User: A tryptophan on a helix marks the site on this target, ribosomal RNA large subunit methyltransferase H from Alkalilimnicola ehrlichii.

The target sequence is: MRIRLISVGGRMPGWAAEGYREYAQRLGGGISLELVEIPLGRRGKGADPRRALDEEGRRMLKALGDEQVVALDVRGKAWDTPALARELDGWLHDGRDLALLVGGPDGLHPDCLARAERRWSLSPLTFPHMLVRVLLAEQLYRAWSLLQGHPYHRA

The starting minibinder, 67 residues long, is: GNKKVLDDLLELAEKQPFDEVMQKFIREFLKETYGNEKVLEVKIDKKGSEKLRKLNEKDPDVEWVKF

The predicted pose of the binder on its target:
Amino acid sequence: MRIRLISVGGRMPGWAAEGYREYAQRLGGGISLELVEIPLGRRGKGADPRRALDEEGRRMLKALGDEQVVALDVRGKAWDTPALARELDGWLHDGRDLALLVGGPDGLHPDCLARAERRWSLSPLTFPHMLVRVLLAEQLYRAWSLLQGHPYHRA
Amino acid sequence: GNKKVLDDLLELAEKQPFDEVMQKFIREFLKETYGNEKVLEVKIDKKGSEKLRKLNEKDPDVEWVKF
Repeated sequence: MRIRLISVGGRMPGWAAEGYREYAQRLGGGISLELVEIPLGRRGKGADPRRALDEEGRRMLKALGDEQVVALDVRGKAWDTPALARELDGWLHDGRDLALLVGGPDGLHPDCLARAERRWSLSPLTFPHMLVRVLLAEQLYRAWSLLQGHPYHRA
Repeated sequence: GNKKVLDDLLELAEKQPFDEVMQKFIREFLKETYGNEKVLEVKIDKKGSEKLRKLNEKDPDVEWVKF
């Protein structure tokens, strides 16, 4: 199963990209994690934030194929490690690839949310995109380690 | 604001202790966010939480993402 992390935001600094790769590379058992970066919509003085959100949404929808879609959304379900592991197990048995959607400063466009089969709340937090990407990679590895009986998830 | 970021990271660390890769990443993130290099010497856990709060009292501007 290919997991596509489709995330609004720019390139991570080298130390953050290193942390992301470390957890992404630990995913075994036919799981791959791929980062797809969606450029931030223009948000400055004189720019319309609705147009920025629309452009981010359009680009994100264009990046989607026939994947299962899970949206990161503050109104979604909060999953602990056992719950995320059960979801991951379900995704592995579905037969489709997976897309995880992470929005920009104004969240995900409604059309992107409408494509989501599940909504996941990582935290009520507002973070830089680099932190979210590394946290998501670590959480996926932790859930996978639980499915495999690897001691990492107990730490 | 950004004070919530530190509080929520510490709450997460209490529930799910970070390994050395995540520790390195979070310390670098805190250094870049709050500007205090002394955070690189502190473990991101319950025992280090008070020191981390003192070292990161500045409330910097940080680009944020909702999820």

How are substitutions judged?

Model: Each design is compared with its parent, the best design so far. Structures and binding effects alike are predictions and may be mistaken.

User: Does F to M at position 25 make a better binder?

Model: F25, in the binder's second helix, touches target W15, A16, L131 and V134. Predicted binding is no different. Methionine trades target L131 for G19, apparently an adequate hydrophobic replacement.

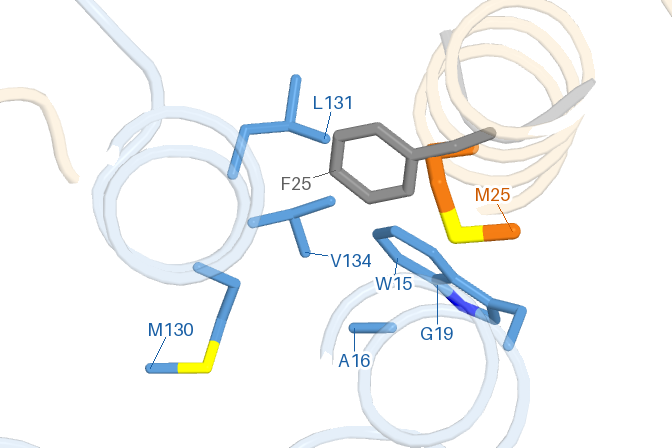
F to M at position 25 (old side chain gray, new orange), with target W15, L131 and V134 in blue. These views use one predicted model apiece and draw its polar contacts as dashes; only those that persist from model to model count as bonds in the text.

User: What does E to K at position 28 do to the interaction?

Model: E28, on the same helix, rests against target W15. The modelled interaction holds. Lysine still reaches W15, suggesting charge matters little here, though the binder shifts and its tail loses contacts with target T126, F127 and H129.

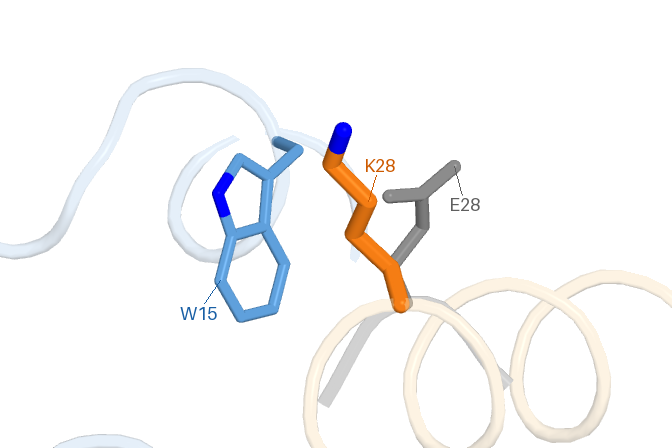
E to K at position 28, beside target W15.

User: What would you anticipate from D to P at position 19?

Model: This loop aspartate hydrogen-bonds to target Y23, touches Y152 and forms a salt bridge with R26. I expect a decline. No reliable pose emerges, plausibly because proline supplies neither polar interaction.

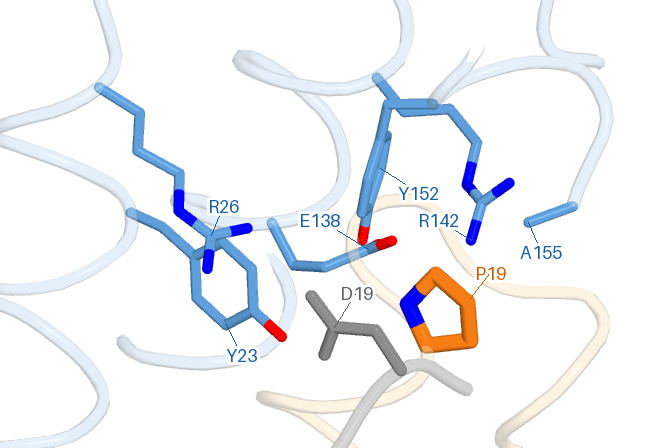
D to P at position 19, overlaid on the parent's pose near target Y23, R26 and Y152.

User: Does E to A at position 28 improve the binder?

Model: The parent's E28 lies against target W15. The design is predicted to be worse, with no dependable placement. Alanine may be too short to cover the ring as glutamate and lysine do.

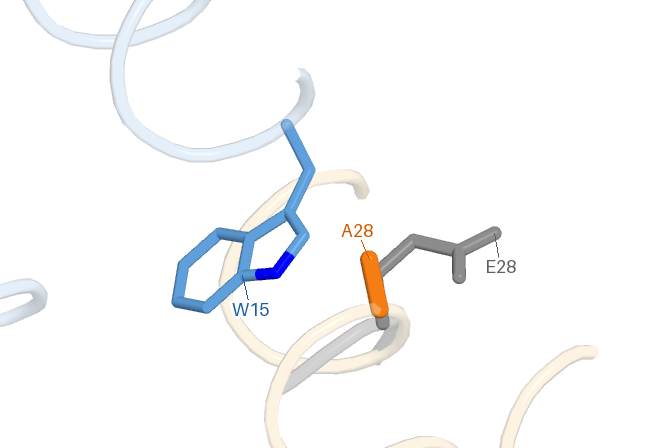
E to A at position 28, beside target W15.

User: Say what L to Y at position 12 does.

Model: L12, in the first helix, only grazes target L135. The predicted interaction tightens, and this design becomes the parent. Tyrosine meets target F127 and L135 and hydrogen-bonds to Q139, probably filling space leucine leaves open.

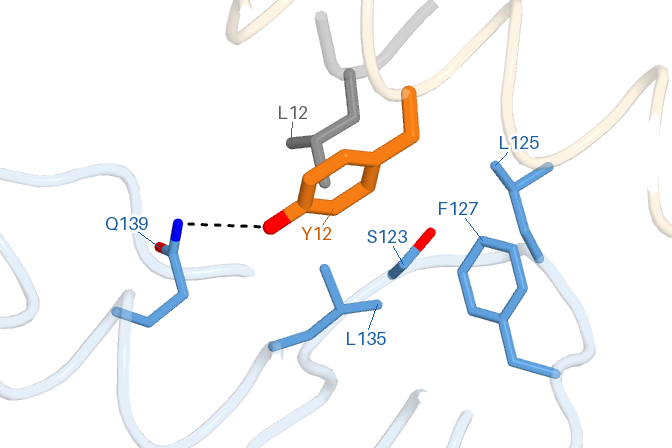
L to Y at position 12, near target F127, L135 and Q139.

User: What should I expect from E to N at position 63?

Model: E63, in the tail, brushes target P128 and H129. Expect a decline. Asparagine contacts target P105, while binder L9 loses target F127 and the tail gains a backbone hydrogen bond. These mixed changes offer no clear explanation.

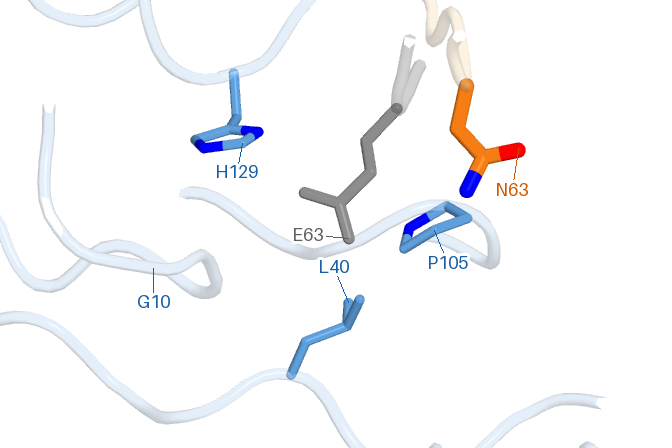
E to N at position 63, near target P105 and H129.

User: Do V to T at position 5 and E to I at position 28 make a better binder?

Model: V5, in the first helix, touches target P128, and E28 touches target W15. The pair is predicted to be worse. Threonine moves to target T126 and isoleucine keeps W15; neither can be blamed alone.

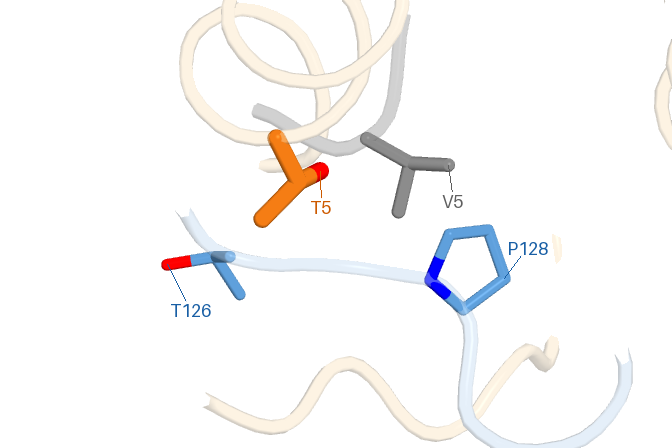
V to T at position 5, near target T126 and P128.

User: How does M to V at position 22 affect the interaction?

Model: M22, in the second helix, nestles among target Y23, V134, L135 and E138. The computed interaction loosens greatly, leaving no convincing pose. Short, branched valine probably cannot match methionine's reach.

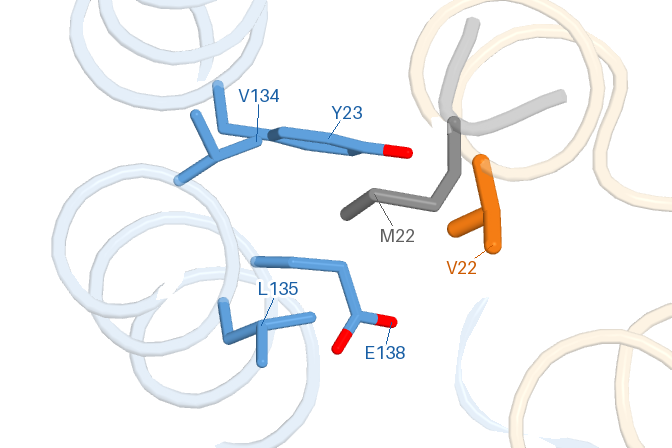
M to V at position 22, among target Y23, V134, L135 and E138.

User: What would you anticipate from F to W at position 25 with F to Q at position 67?

Model: F25 covers the target patch around W15 and V134, while the terminal F67 touches target V132. I expect a steep decline. The binder's placement becomes uncertain. Tryptophan may crowd its patch, or polar glutamine may suit hydrophobic surroundings poorly.

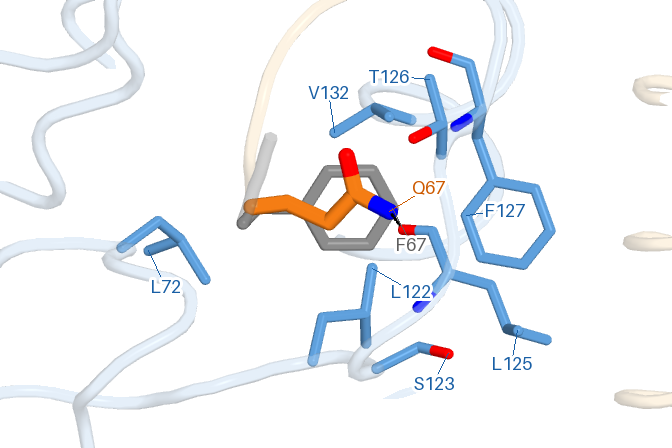
F to Q at position 67, near target L72, L122 and V132.

User: Is the binder better with P to G at position 17 and F to L at position 67?

Model: P17, in a loop, skims target R142 and A155; F67 contacts target V132. The pair is predicted to be better and is carried forward. Glycine makes no lasting contact, while leucine settles against target L72, L122 and V132, with backbone hydrogen bonds to L122 and S123. Either substitution could contribute.

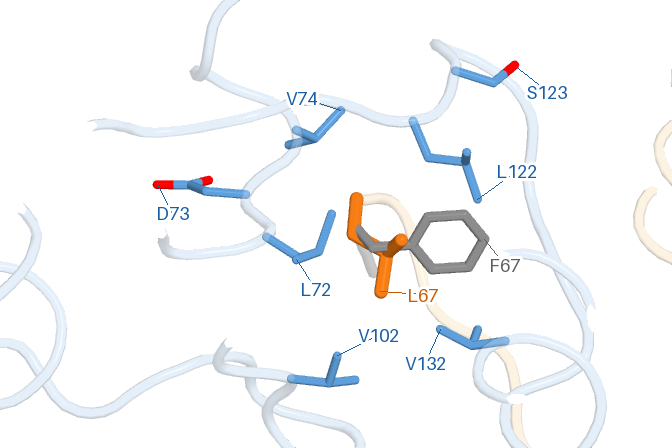
F to L at position 67, near target L72, L122, S123 and V132.

User: Say what F to V at position 25 does.

Model: F25 still touches target W15, A16, L131 and V134. The modelled interaction tightens, giving a new parent. Valine keeps W15 and V134, while binder L9 gains target P128 and binder V21 gains target G19. A smaller side chain may let both helices seat better.

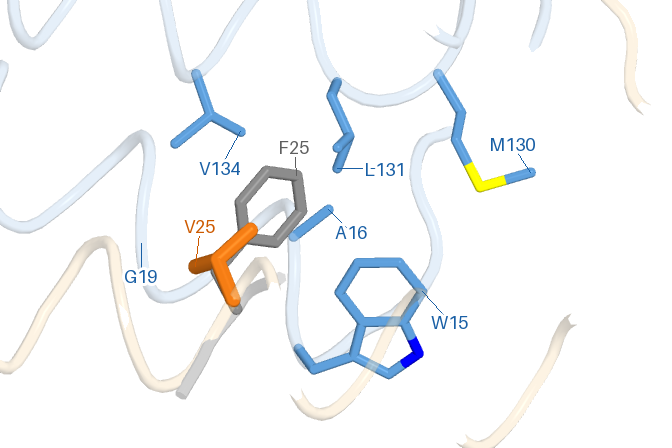
F to V at position 25, near target W15 and V134.

User: What outcome would E to Y at position 14 bring?

Model: E14, in the first helix, has no stable target contact. The prediction is a decline. Tyrosine has none either, so contacts do not explain it.

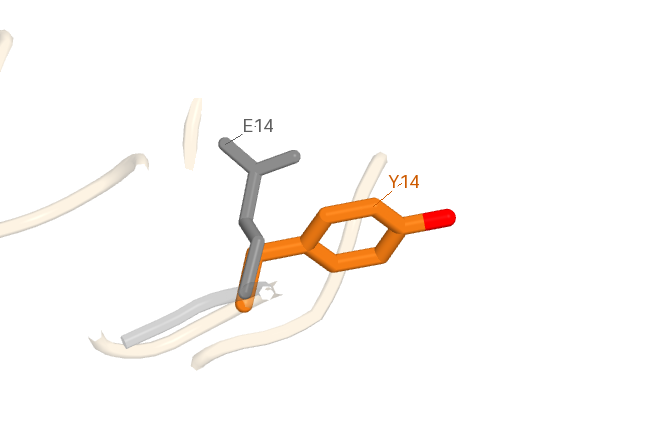
E to Y at position 14, with no target residue close enough to draw.

User: Does L to S at position 67 make a better binder?

Model: L67 sits among target L72, L122 and V132. Predicted binding is far worse. Serine only grazes target F127, the backbone bonds to L122 and S123 vanish, and binder D8 loses its hydrogen bonds to target T126. The tail seems to need a hydrophobic anchor.

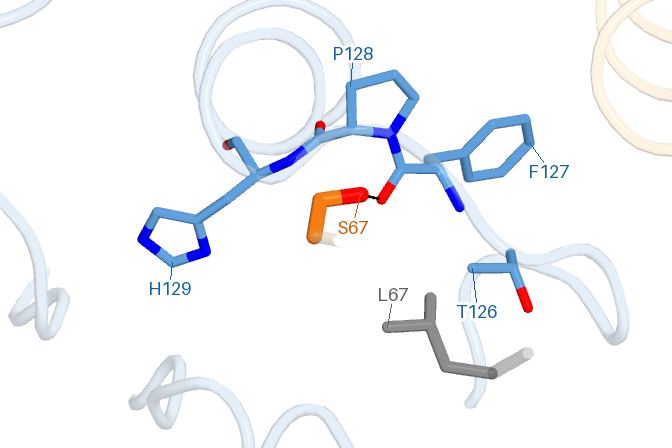
L to S at position 67, with the parent overlaid on the new pose near target T126 and F127.

User: What does L to F at position 67 do to the interaction?

Model: Leucine occupies that same hydrophobic pocket. The predicted interaction loosens. Phenylalanine keeps the backbone bonds and reaches target V102 and H129, but stops packing against L122. This isolates leucine's advantage, probably one of shape.

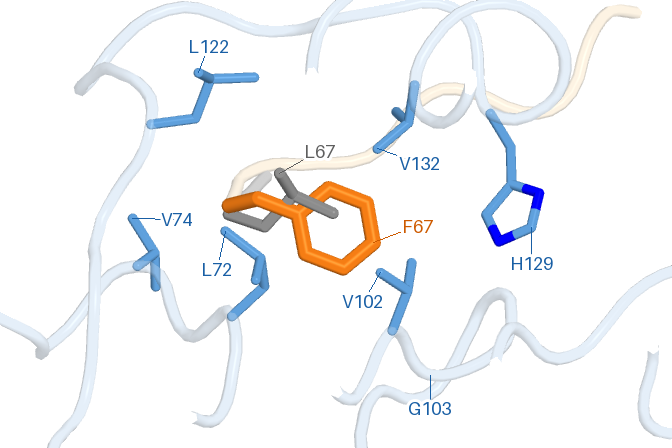
L to F at position 67, near target L72, V102, L122 and V132.

User: What would you expect from E to P at position 14?

Model: E14 has no regular partner on the target. I expect essentially no change. Proline also finds none. Binder Y12 loses target L135 and Q139, perhaps offset by new hydrogen bonds from binder E32 and L67 to target W15 and S121, respectively.

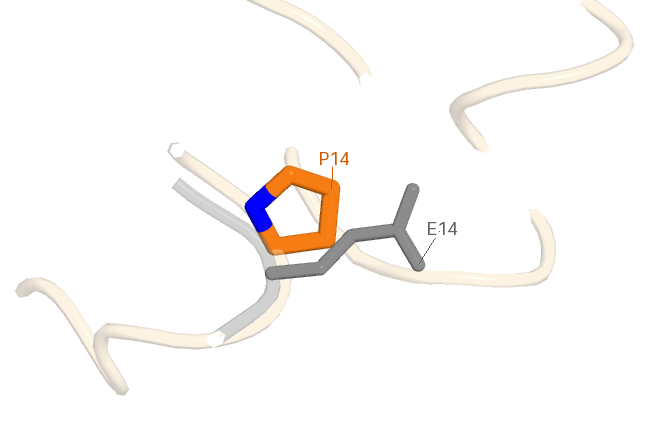
E to P at position 14, with no target residue within drawing range.

User: Do D to I at position 19 and F to I at position 29 improve the binder?

Model: D19 engages target Y23, R26 and Y152; F29, in the second helix, touches target W15, P128, M130 and L131. The design is predicted to be far worse and finds no trustworthy pose. Losing the salt bridge, the aromatic packing or both could be responsible.

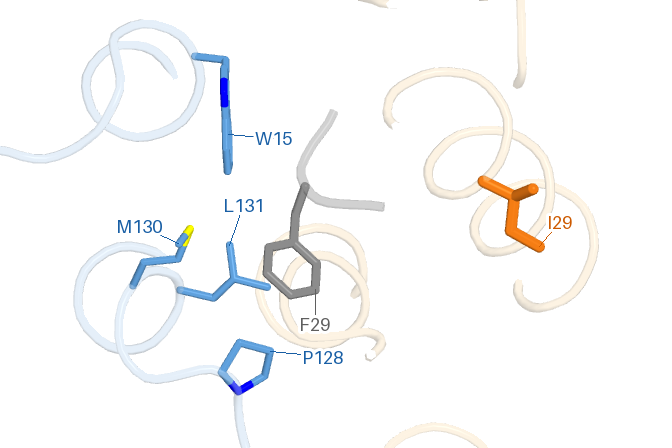
F to I at position 29, overlaid on the parent's pose near target W15, P128, M130 and L131.

User: Say what Y to F at position 12 does.

Model: Y12 lies against target L122, S123, L125, F127 and L135 and hydrogen-bonds to Q139. The computed interaction holds, and the parent stays. Phenylalanine keeps the packing without that bond, suggesting the ring matters most, though binder Q16 also gains a hydrogen bond to target R142.

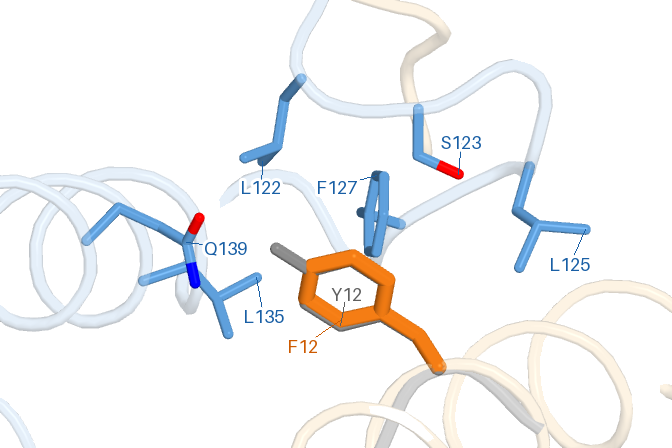
Y to F at position 12, near target F127, L135 and Q139.

User: Which design is best overall?

Model: It combines L to Y at position 12, P to G at position 17, F to V at position 25 and F to L at position 67. It is predicted to bind far better than the start, with a confidently modelled interface.

Its sequence is: GNKKVLDDLLEYAEKQGFDEVMQKVIREFLKETYGNEKVLEVKIDKKGSEKLRKLNEKDPDVEWVKL

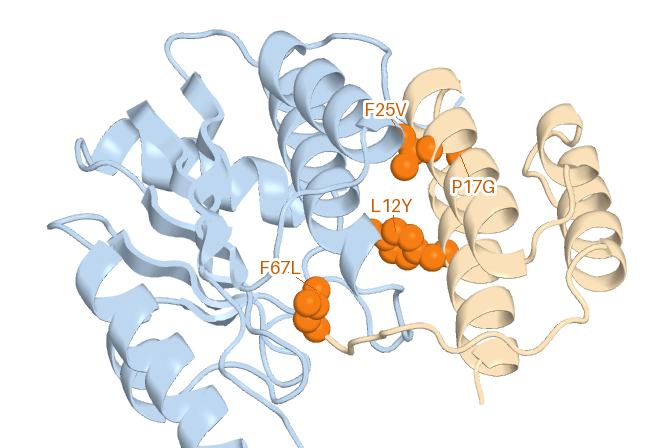
The final complex, with the target pale blue, the binder pale orange and substituted side chains as orange spheres.

User: What does this target want from a binder?

Model: The predictions favor hydrophobic side chains of well-matched size: an aromatic ring at position 12 against target F127 and L135, methionine at 22 reaching target Y23 and V134, compact valine at 25, and leucine at 67 among target L72, L122 and V132. They also favor keeping aspartate at 19 for target Y23 and R26, and a long side chain at 28 against target W15. Binder F29 probably helps there too, though it is never changed alone.

They disfavor proline at 19, valine at 22, alanine at 28, and serine or phenylalanine at 67, along with, for unclear reasons, tyrosine at 14 and asparagine at 63.